# Mutating a nanobody against a Paraburkholderia AMP-binding protein

Target sequence: MSNLPWLSQYPAGVAADIDLEDYPSMAVMLEQAVARFGDRIAFHQFGVNLTYRELNEYSARLAAYFQKDLQLTPGDRIALMLPNSLQQPIAMFAALRAGLTVANVNPLYTSPELANLIKDSGARAIVVMEVSAATLQQALAHVAIEHVIVARVAEMQSFPKSILVDYVARKKKKLVPDWTIAGAITFRTAMTTRPAAEFTRPSW

Starting nanobody: QVQLVESGGALVQPGGSLRLSCAASGFTISGNPARWYRQAPGKEREWVAGMSGDGSYTSYEDSVKGRFTISRDDARNTVYLQMNSLKPEDTAVYYCNVGFRRDYWGQGTQVTVSS

Predicted structure:
């Protein structure tokens, strides 16, 4: 329940009917919401709107990436460390649609706490917001994980605004500590490389 | 004003190679993901290959993996598809697609693999 922060951002009535212990039901609820609300705004951040249609499209693309590029199968675990972001609902729905088990990571976790979560959960992949990537880098000195996806602060903006927003966040606001993680893929890359048609709905 | 133009499609024998080009004008491809699709007669358009906006990541449909290579030259504003070990099943019109939330399509170039 407390591990699904995106639910507080859904229209009233939709969130109240979801059985949060049945992740396949939540994937079906998204598909039904797209049929009803299509072009309506589902989420908003930093002047960027995400409609229900876009949420459906991008989560299907990301689910295909999980299935085909990362070769994750139903029941595999994925960690999400994505507090306040447009990427969070996209990643959550992509994981549910791919049949994955989500381990939500407290954004206030220290590097040792994050390392323990990765070890104890058996997560094969982690999606981390860039503001926490340095914490993950430190944790990776003590644990291994097969796949790292980093959600960049400005990547949901269109060019050229993305450059301006990135500059402000990184240089003026100093919100992103320096980090280096070998093999990391950006969230934008993960959700745009494959089309939604490559997604295969798993059987439950 | 905004345009993607594919070129390089030809008739080749099985086992042959081709390189397709996709030249962009009216916008820059730098920072934009690029993709190739193809459409065979009587079939739906299918995705073939994709590349991230910074060129650091590529992915391929299973049937072309190891035979096709997507690449980009941002200085020339052009995306490429190198196709090796061509098979009759690769016969299709090949389309270039470039962009993130707003993307653009080319008009296609015909590739025919036949003896």
């Amino acid at each position: 329940m407390s591990n699904l922060p995106w639910l507080s951002q859904y229209p009233a009535g939709v969130a109240a009917d979801i059985d949060l212990e049945d992740y396949p039901s939540m994937a079906v609820m998204l598909e039904q919401a797209v049929a009803r609300f299509g072009d309506r705004i589902a989420f908003h951040q930093f002047g960027v709107n995400l409609t229900y249609r876009e949420l459906n499209e991008y989560s299907a693309r990301l689910a295909a990436y999980f299935q085909k590029d990362l070769q994750l199968t139903p029941g595999d675990r994925i960690a999400l460390m994505l507090p306040n972001s447009l990427q969070q609902p996209i990643a959550m729905f992509a994981a549910l649609r791919a049949g994955l088990t989500v381990a939500n990571v407290n954004p206030l976790y220290t590097s040792p706490e994050l390392a323990n979560l990765i070890k104890d959960s058996g997560a094969r992949a982690i999606v981390v917001m860039e503001v926490s990537a340095a914490t993950l880098q430190q944790a990776l000195a003590h644990v291994a994980i097969e796949h790292v996806i980093v959600a960049r602060v400005a990547e949901m903006q269109s060019f050229p605004k993305s450059i301006l927003v990135d500059y402000v966040a990184r240089k003026k606001k100093k919100l992103v500590p320096d980090w280096t993680i070998a093999g990391a893929i950006t969230f934008r890359t993960a959700m745009t490389t494959r089309p939604a048609a490559e997604f295969t709905r798993p059987s439950w | 004003q905004v345009q993607l133009v594919e070129s390089g499609g030809a008739l080749v024998q099985p086992g042959g190679s081709l390189r397709l080009s996709c030249a962009a004008s009216g916008f820059t491809i730098s920072g934009n993901p690029a993709r190739w699709y193809r459409q065979a007669p009587g079939k739906e358009r299918e995705w073939v290959a994709g590349m991230s906006g910074d060129g650091s990541y590529t992915s391929y449909e299973d049937s072309v993996k190891g035979r096709f290579t997507i690449s980009r030259d941002d200085a020339r504003n052009t995306v490429y598809l190198q196709m090796n070990s061509l098979k009759p099943e690769d016969t299709a019109v090949y389309y270039c697609n470039v962009g993130f939330r707003r993307d653009y399509w080319g008009q296609g170039t015909q590739v025919t693999v036949s003896s």

The site on this AMP-binding protein spans helical residues, including Tyr58, Arg61, Tyr65, Asp69, Arg188 and Thr192, and neighbouring loops and strands. The binder approaches with its three CDR loops and framework Trp47. Numbering runs sequentially along each chain, without an antibody scheme.

All structures and outcomes here are computed predictions, untested by experiment. Each step mutates the incumbent, the best design so far, and is compared with it.

## Step 1: Valine in place of Gly50, tyrosine in place of Phe100

Do these mutations tend to improve or spoil binding?

Prediction: They spoil it badly, leaving no reliable pose. In the incumbent, CDR2's Gly50 grazes target Thr193, while CDR3's Phe100 rests against target Met156, Arg188, Met191 and Thr192. Either the added branch or the added hydroxyl may fit poorly.

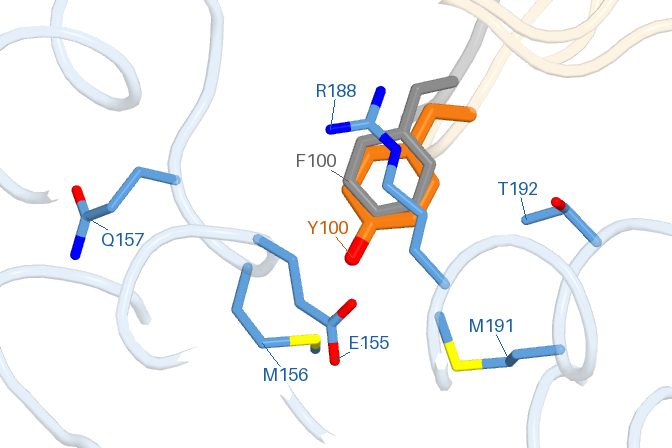
Tyrosine in place of Phe100 near target Met156, Arg188 and Met191, with the old side chain gray, the new orange and target residues blue. Throughout, dashed lines are the polar contacts of just the one model drawn; the discussion ignores those that don't recur across predictions.

## Step 2: Arginine in place of Pro33

Does this CDR1 mutation strengthen the binder's hold?

Prediction: No, binding gets much weaker. Pro33 sits against target Thr192, and with arginine no dependable pose emerges. A long cation probably suits neither the space nor the nearby target arginines.

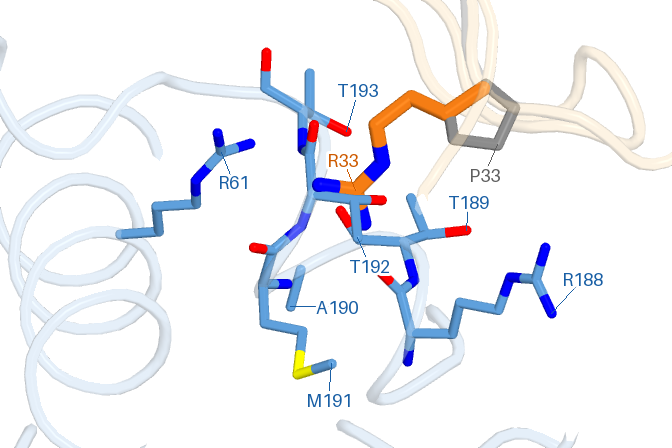
Arginine in place of Pro33, overlaid on the earlier pose near target Arg61, Arg188 and Thr192.

## Step 3: Proline in place of Gly31, phenylalanine in place of Pro33

Is complex formation favoured or disfavoured by this CDR1 pair?

Prediction: Strongly disfavoured, with no convincing pose. Proline could distort the backbone through which Gly31 hydrogen-bonds to target Arg188, or phenylalanine could crowd target Thr192.

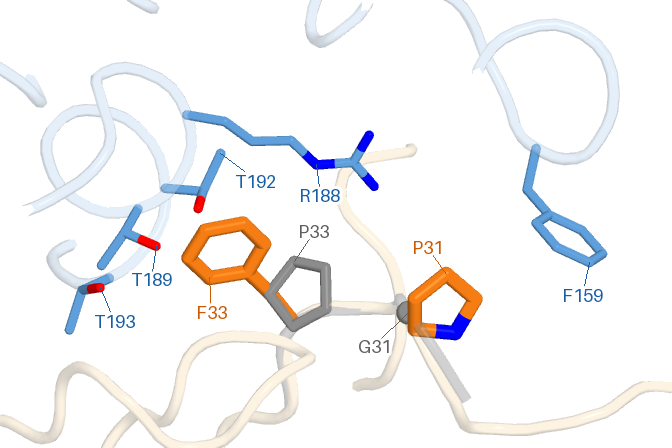
Proline in place of Gly31 and phenylalanine in place of Pro33, overlaid on the earlier pose near target Arg188 and Thr192.

## Step 4: Glutamate in place of Asp103

Is this CDR3 variant worse at binding than the incumbent?

Prediction: No, it is better, and becomes the incumbent. Asp103 has no stable partner, whereas glutamate forms a salt bridge with target Arg61, apparently because it reaches one carbon further. Binder Arg101 also gains a backbone hydrogen bond to target Tyr58.

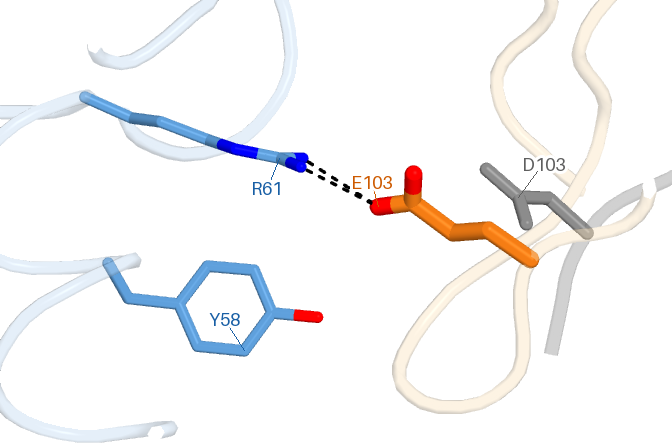
Glutamate in place of Asp103 beside target Tyr58 and Arg61.

## Step 5: Isoleucine in place of Gly50, glycine in place of Ser59

Does this CDR2 pair improve binding?

Prediction: No, it makes binding far worse, and the pose becomes uncertain. Ser59 lightly touches target Asp69, Thr193 and Arg194. As in step 1, a branched residue at 50 may crowd Thr193, but neither step isolates it.

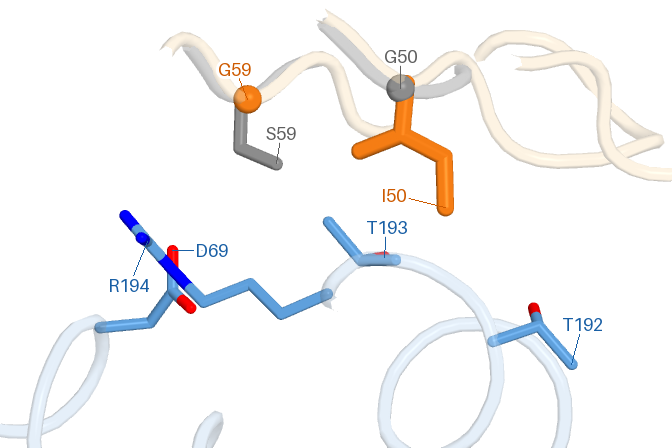
Isoleucine in place of Gly50 and glycine in place of Ser59, overlaid on the earlier pose near target Asp69, Thr193 and Arg194.

## Step 6: Tryptophan in place of Phe100

What outcome for binding would you anticipate here?

Prediction: An improvement, which is carried forward. Tryptophan keeps phenylalanine's contacts and adds packing and a backbone hydrogen bond with target Tyr58. The larger ring plausibly covers more of this largely nonpolar patch.

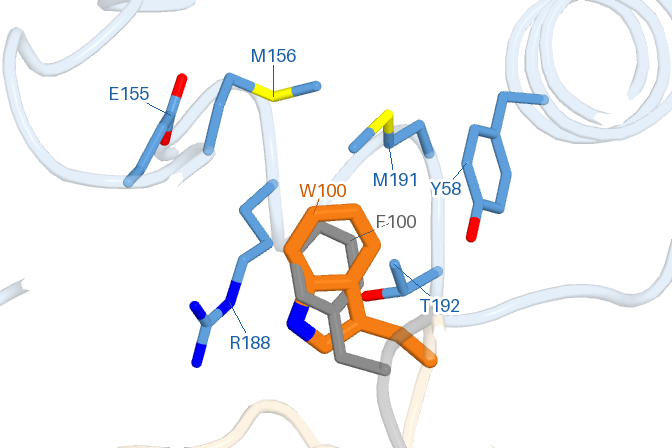
Tryptophan in place of Phe100 among target Tyr58, Met156, Arg188 and Met191.

## Step 7: Aspartate in place of Trp100

Does this mutation tend to improve or spoil binding?

Prediction: It spoils it severely. Aspartate forms a salt bridge with target Arg188 but loses all the ring's packing. Charge pairing seems a poor substitute for covering the target's methionines.

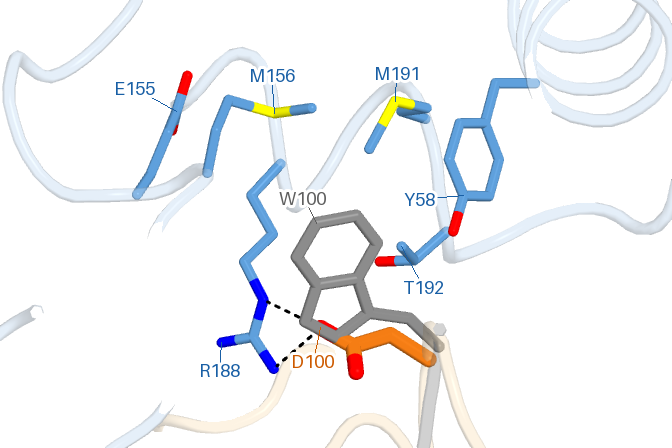
Aspartate in place of Trp100 near target Met156, Arg188 and Met191.

## Step 8: Glutamate in place of Asn32

Does this CDR1 mutation strengthen the binder's hold?

Prediction: Yes, and it joins the incumbent. Neither residue touches the target consistently, so contacts do not explain the gain. Longer-range attraction to target Arg188 is one possibility.

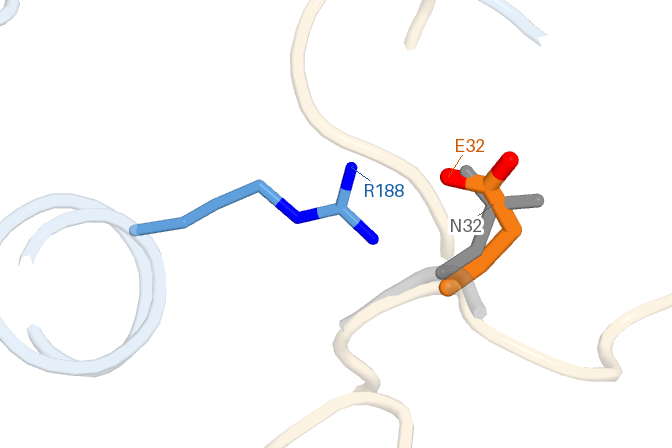
Glutamate in place of Asn32, with target Arg188.

## Step 9: Asparagine in place of Ser59

Is complex formation favoured or disfavoured by this mutation?

Prediction: Neither, so serine stays. By now Ser59 hydrogen-bonds to target Asp69 and Arg194. Asparagine keeps only the Asp69 bond, suggesting that the other is dispensable.

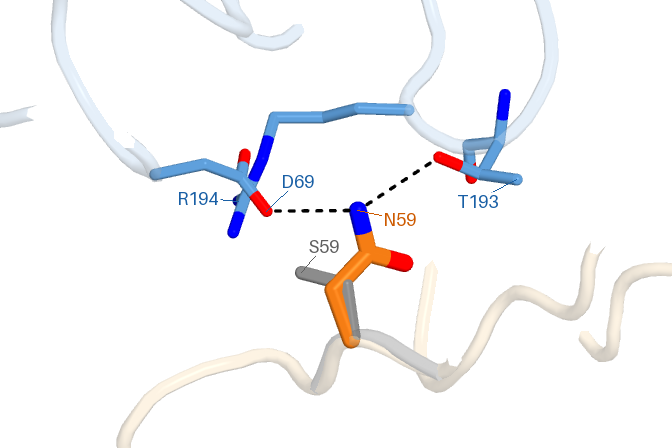
Asparagine in place of Ser59 near target Asp69 and Arg194.

## Step 10: Phenylalanine in place of Glu103

Is this variant worse at binding than the incumbent?

Prediction: Yes, far worse. The salt bridge with target Arg61 disappears, and the binder adopts a different pose, with phenylalanine against target Ala144. The bridge may help fix the binder's orientation.

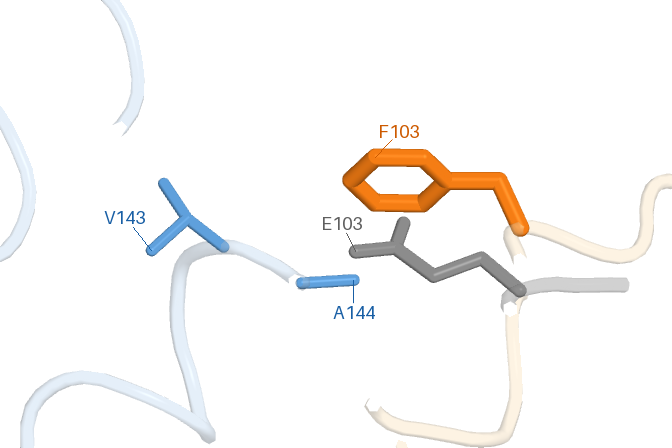
Phenylalanine in place of Glu103 near target Val143 and Ala144, with the old binder overlaid on the new pose.

## Step 11: Histidine in place of Tyr57

Does this CDR2 mutation improve binding?

Prediction: No, it makes binding worse. Tyr57 lies against target Tyr65, Ile185, Thr189 and Thr193 and hydrogen-bonds to Asp69. The smaller histidine loses Ile185 and Asp69, while binder Ser59 trades its hydrogen bond to target Arg194 for packing. These losses may contribute in this background.

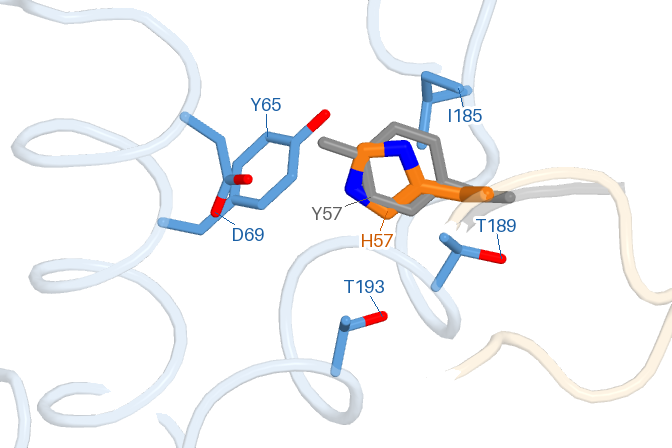
Histidine in place of Tyr57 near target Tyr65, Asp69 and Ile185.

## Step 12: Aspartate in place of Glu103

What would you anticipate for binding with this reversal?

Prediction: A decline. The charge remains but the bridge to target Arg61 is gone, supporting the idea that reach matters.

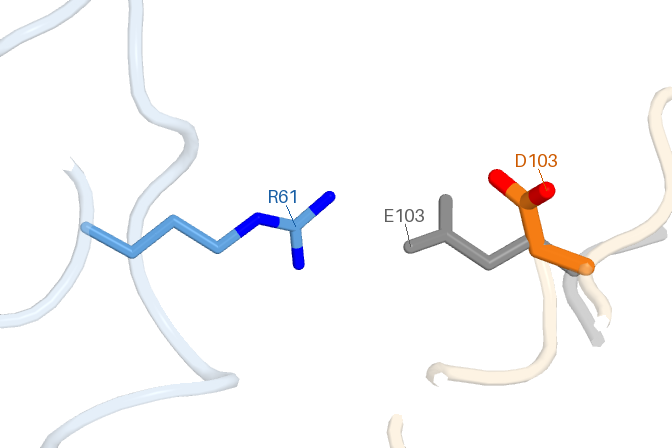
Aspartate in place of Glu103, with target Arg61.

## Step 13: Glutamate in place of Gly31, glycine in place of Ser52

Do these mutations tend to improve or spoil binding?

Prediction: They improve it, and both are kept. Glu31 preserves the backbone hydrogen bond to target Arg188. In CDR2, Ser52's packing against target Thr189 gives way to glycine's light touch on Thr189 and Thr193, and binder Tyr57 gains packing against target Asp69. CDR2 may settle closer, but neither mutation can be credited alone.

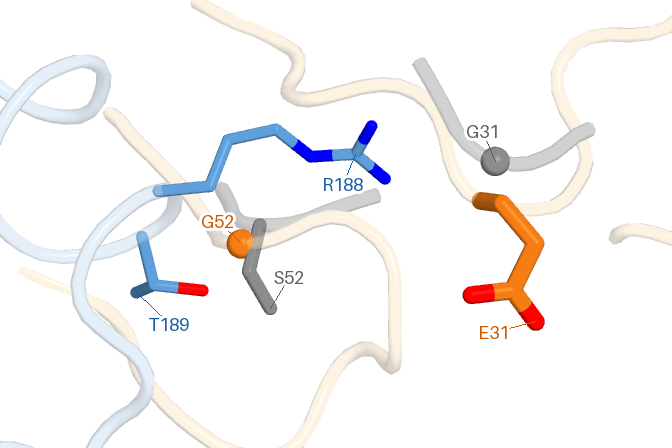
Glutamate in place of Gly31 and glycine in place of Ser52 near target Arg188 and Thr189.

## Step 14: Phenylalanine in place of Trp100

Does this reversal strengthen the binder's hold?

Prediction: No, binding stays roughly where it was, and tryptophan remains. Both rings now cover the same target residues, including Tyr58. Binder Arg101 gains a backbone hydrogen bond to Tyr58, while binder Tyr57 loses target Thr193. Tryptophan's earlier advantage seems to depend on context.

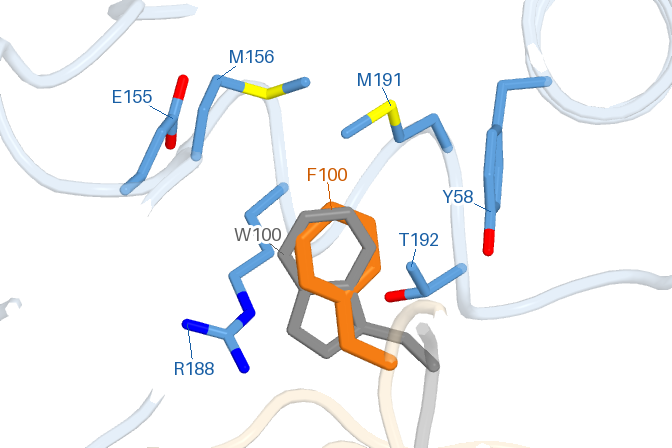
Phenylalanine in place of Trp100 among target Tyr58, Met156, Arg188 and Met191.

## Step 15: Glutamate in place of Arg35, glutamine in place of Gly52

Is complex formation favoured or disfavoured by this pair?

Prediction: Strongly disfavoured, with no trustworthy pose. CDR1's Arg35 sits near the like-charged target Arg61 but also hydrogen-bonds to target Thr192's backbone. Losing that donor could outweigh any charge relief, or glutamine could crowd target Thr189.

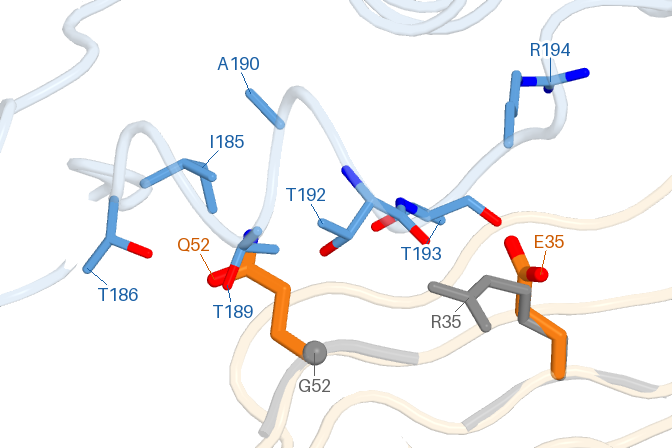
Glutamate in place of Arg35 and glutamine in place of Gly52, overlaid on the earlier pose near target Thr189 and Thr192.

## Step 16: Serine in place of Glu103

Is this variant worse at binding than the incumbent?

Prediction: Yes, much worse. Serine makes no lasting contact, presumably lacking both the length and the charge to engage target Arg61.

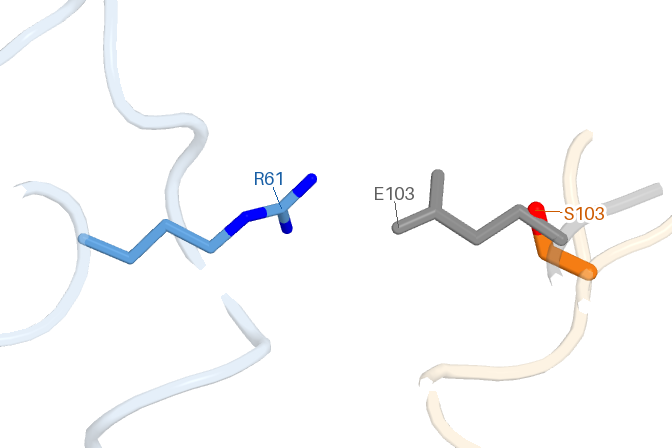
Serine in place of Glu103, with target Arg61.

## Step 17: Leucine in place of Glu31

Does this mutation improve binding?

Prediction: No, it is roughly neutral, so glutamate stays. The backbone hydrogen bond to target Arg188 persists, suggesting that charge here is unnecessary.

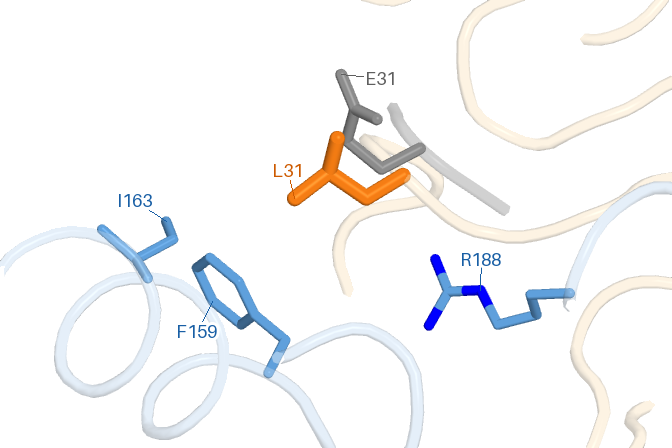
Leucine in place of Glu31 near target Phe159, Ile163 and Arg188.

## Step 18: Histidine in place of Tyr57

What would you anticipate for binding in the present background?

Prediction: Essentially no change, and tyrosine stays. Histidine loses target Asp69 and Thr193 but keeps Tyr65, Thr189 and, unlike in step 11, Ile185. The Asp69 hydrogen bond therefore seems inessential here.

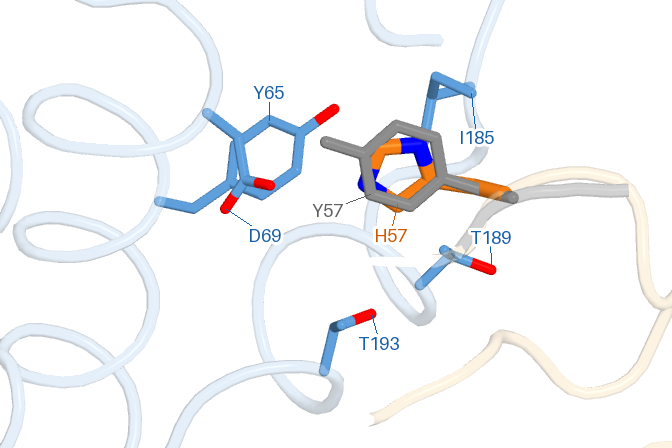
Histidine in place of Tyr57 near target Tyr65, Ile185 and Thr189.

## The final design

The best design, from step 13, carries Glu31, Glu32, Gly52, Trp100 and Glu103. It has a confidently modelled interface and is predicted to bind far better than the start.

Final sequence: QVQLVESGGALVQPGGSLRLSCAASGFTISEEPARWYRQAPGKEREWVAGMGGDGSYTSYEDSVKGRFTISRDDARNTVYLQMNSLKPEDTAVYYCNVGWRREYWGQGTQVTVSS

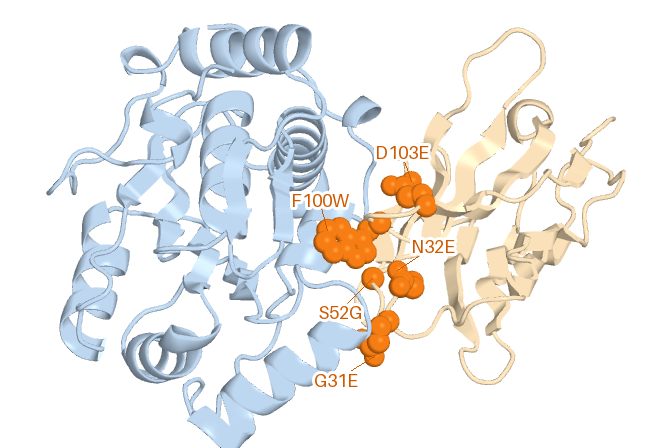
The final complex, with the target pale blue, the binder pale orange and mutated side chains as orange spheres.

## What this target wants

The predictions favour glutamate at binder position 103, long enough to reach target Arg61, and tryptophan or phenylalanine at 100, covering target Tyr58, Met156 and Met191. Position 57 suits tyrosine against target Tyr65 and Ile185, with histidine tolerated in only one background. Serine or asparagine at 59 serves target Asp69. Position 31 meets target Arg188 through its backbone and accepts glutamate or leucine, while glutamate is favoured at 32 for unclear reasons.

Binder Tyr37 and Trp47 against the target's Pro195 region, and binder Arg101 paired with target Glu54, also carry the modelled interface, though no step varies them.

The predictions argue against aspartate, serine or phenylalanine at 103, aspartate at 100 and arginine at 33. Enlarging Gly50 or Gly52 and replacing Arg35 also look risky, although that evidence comes only from paired mutations.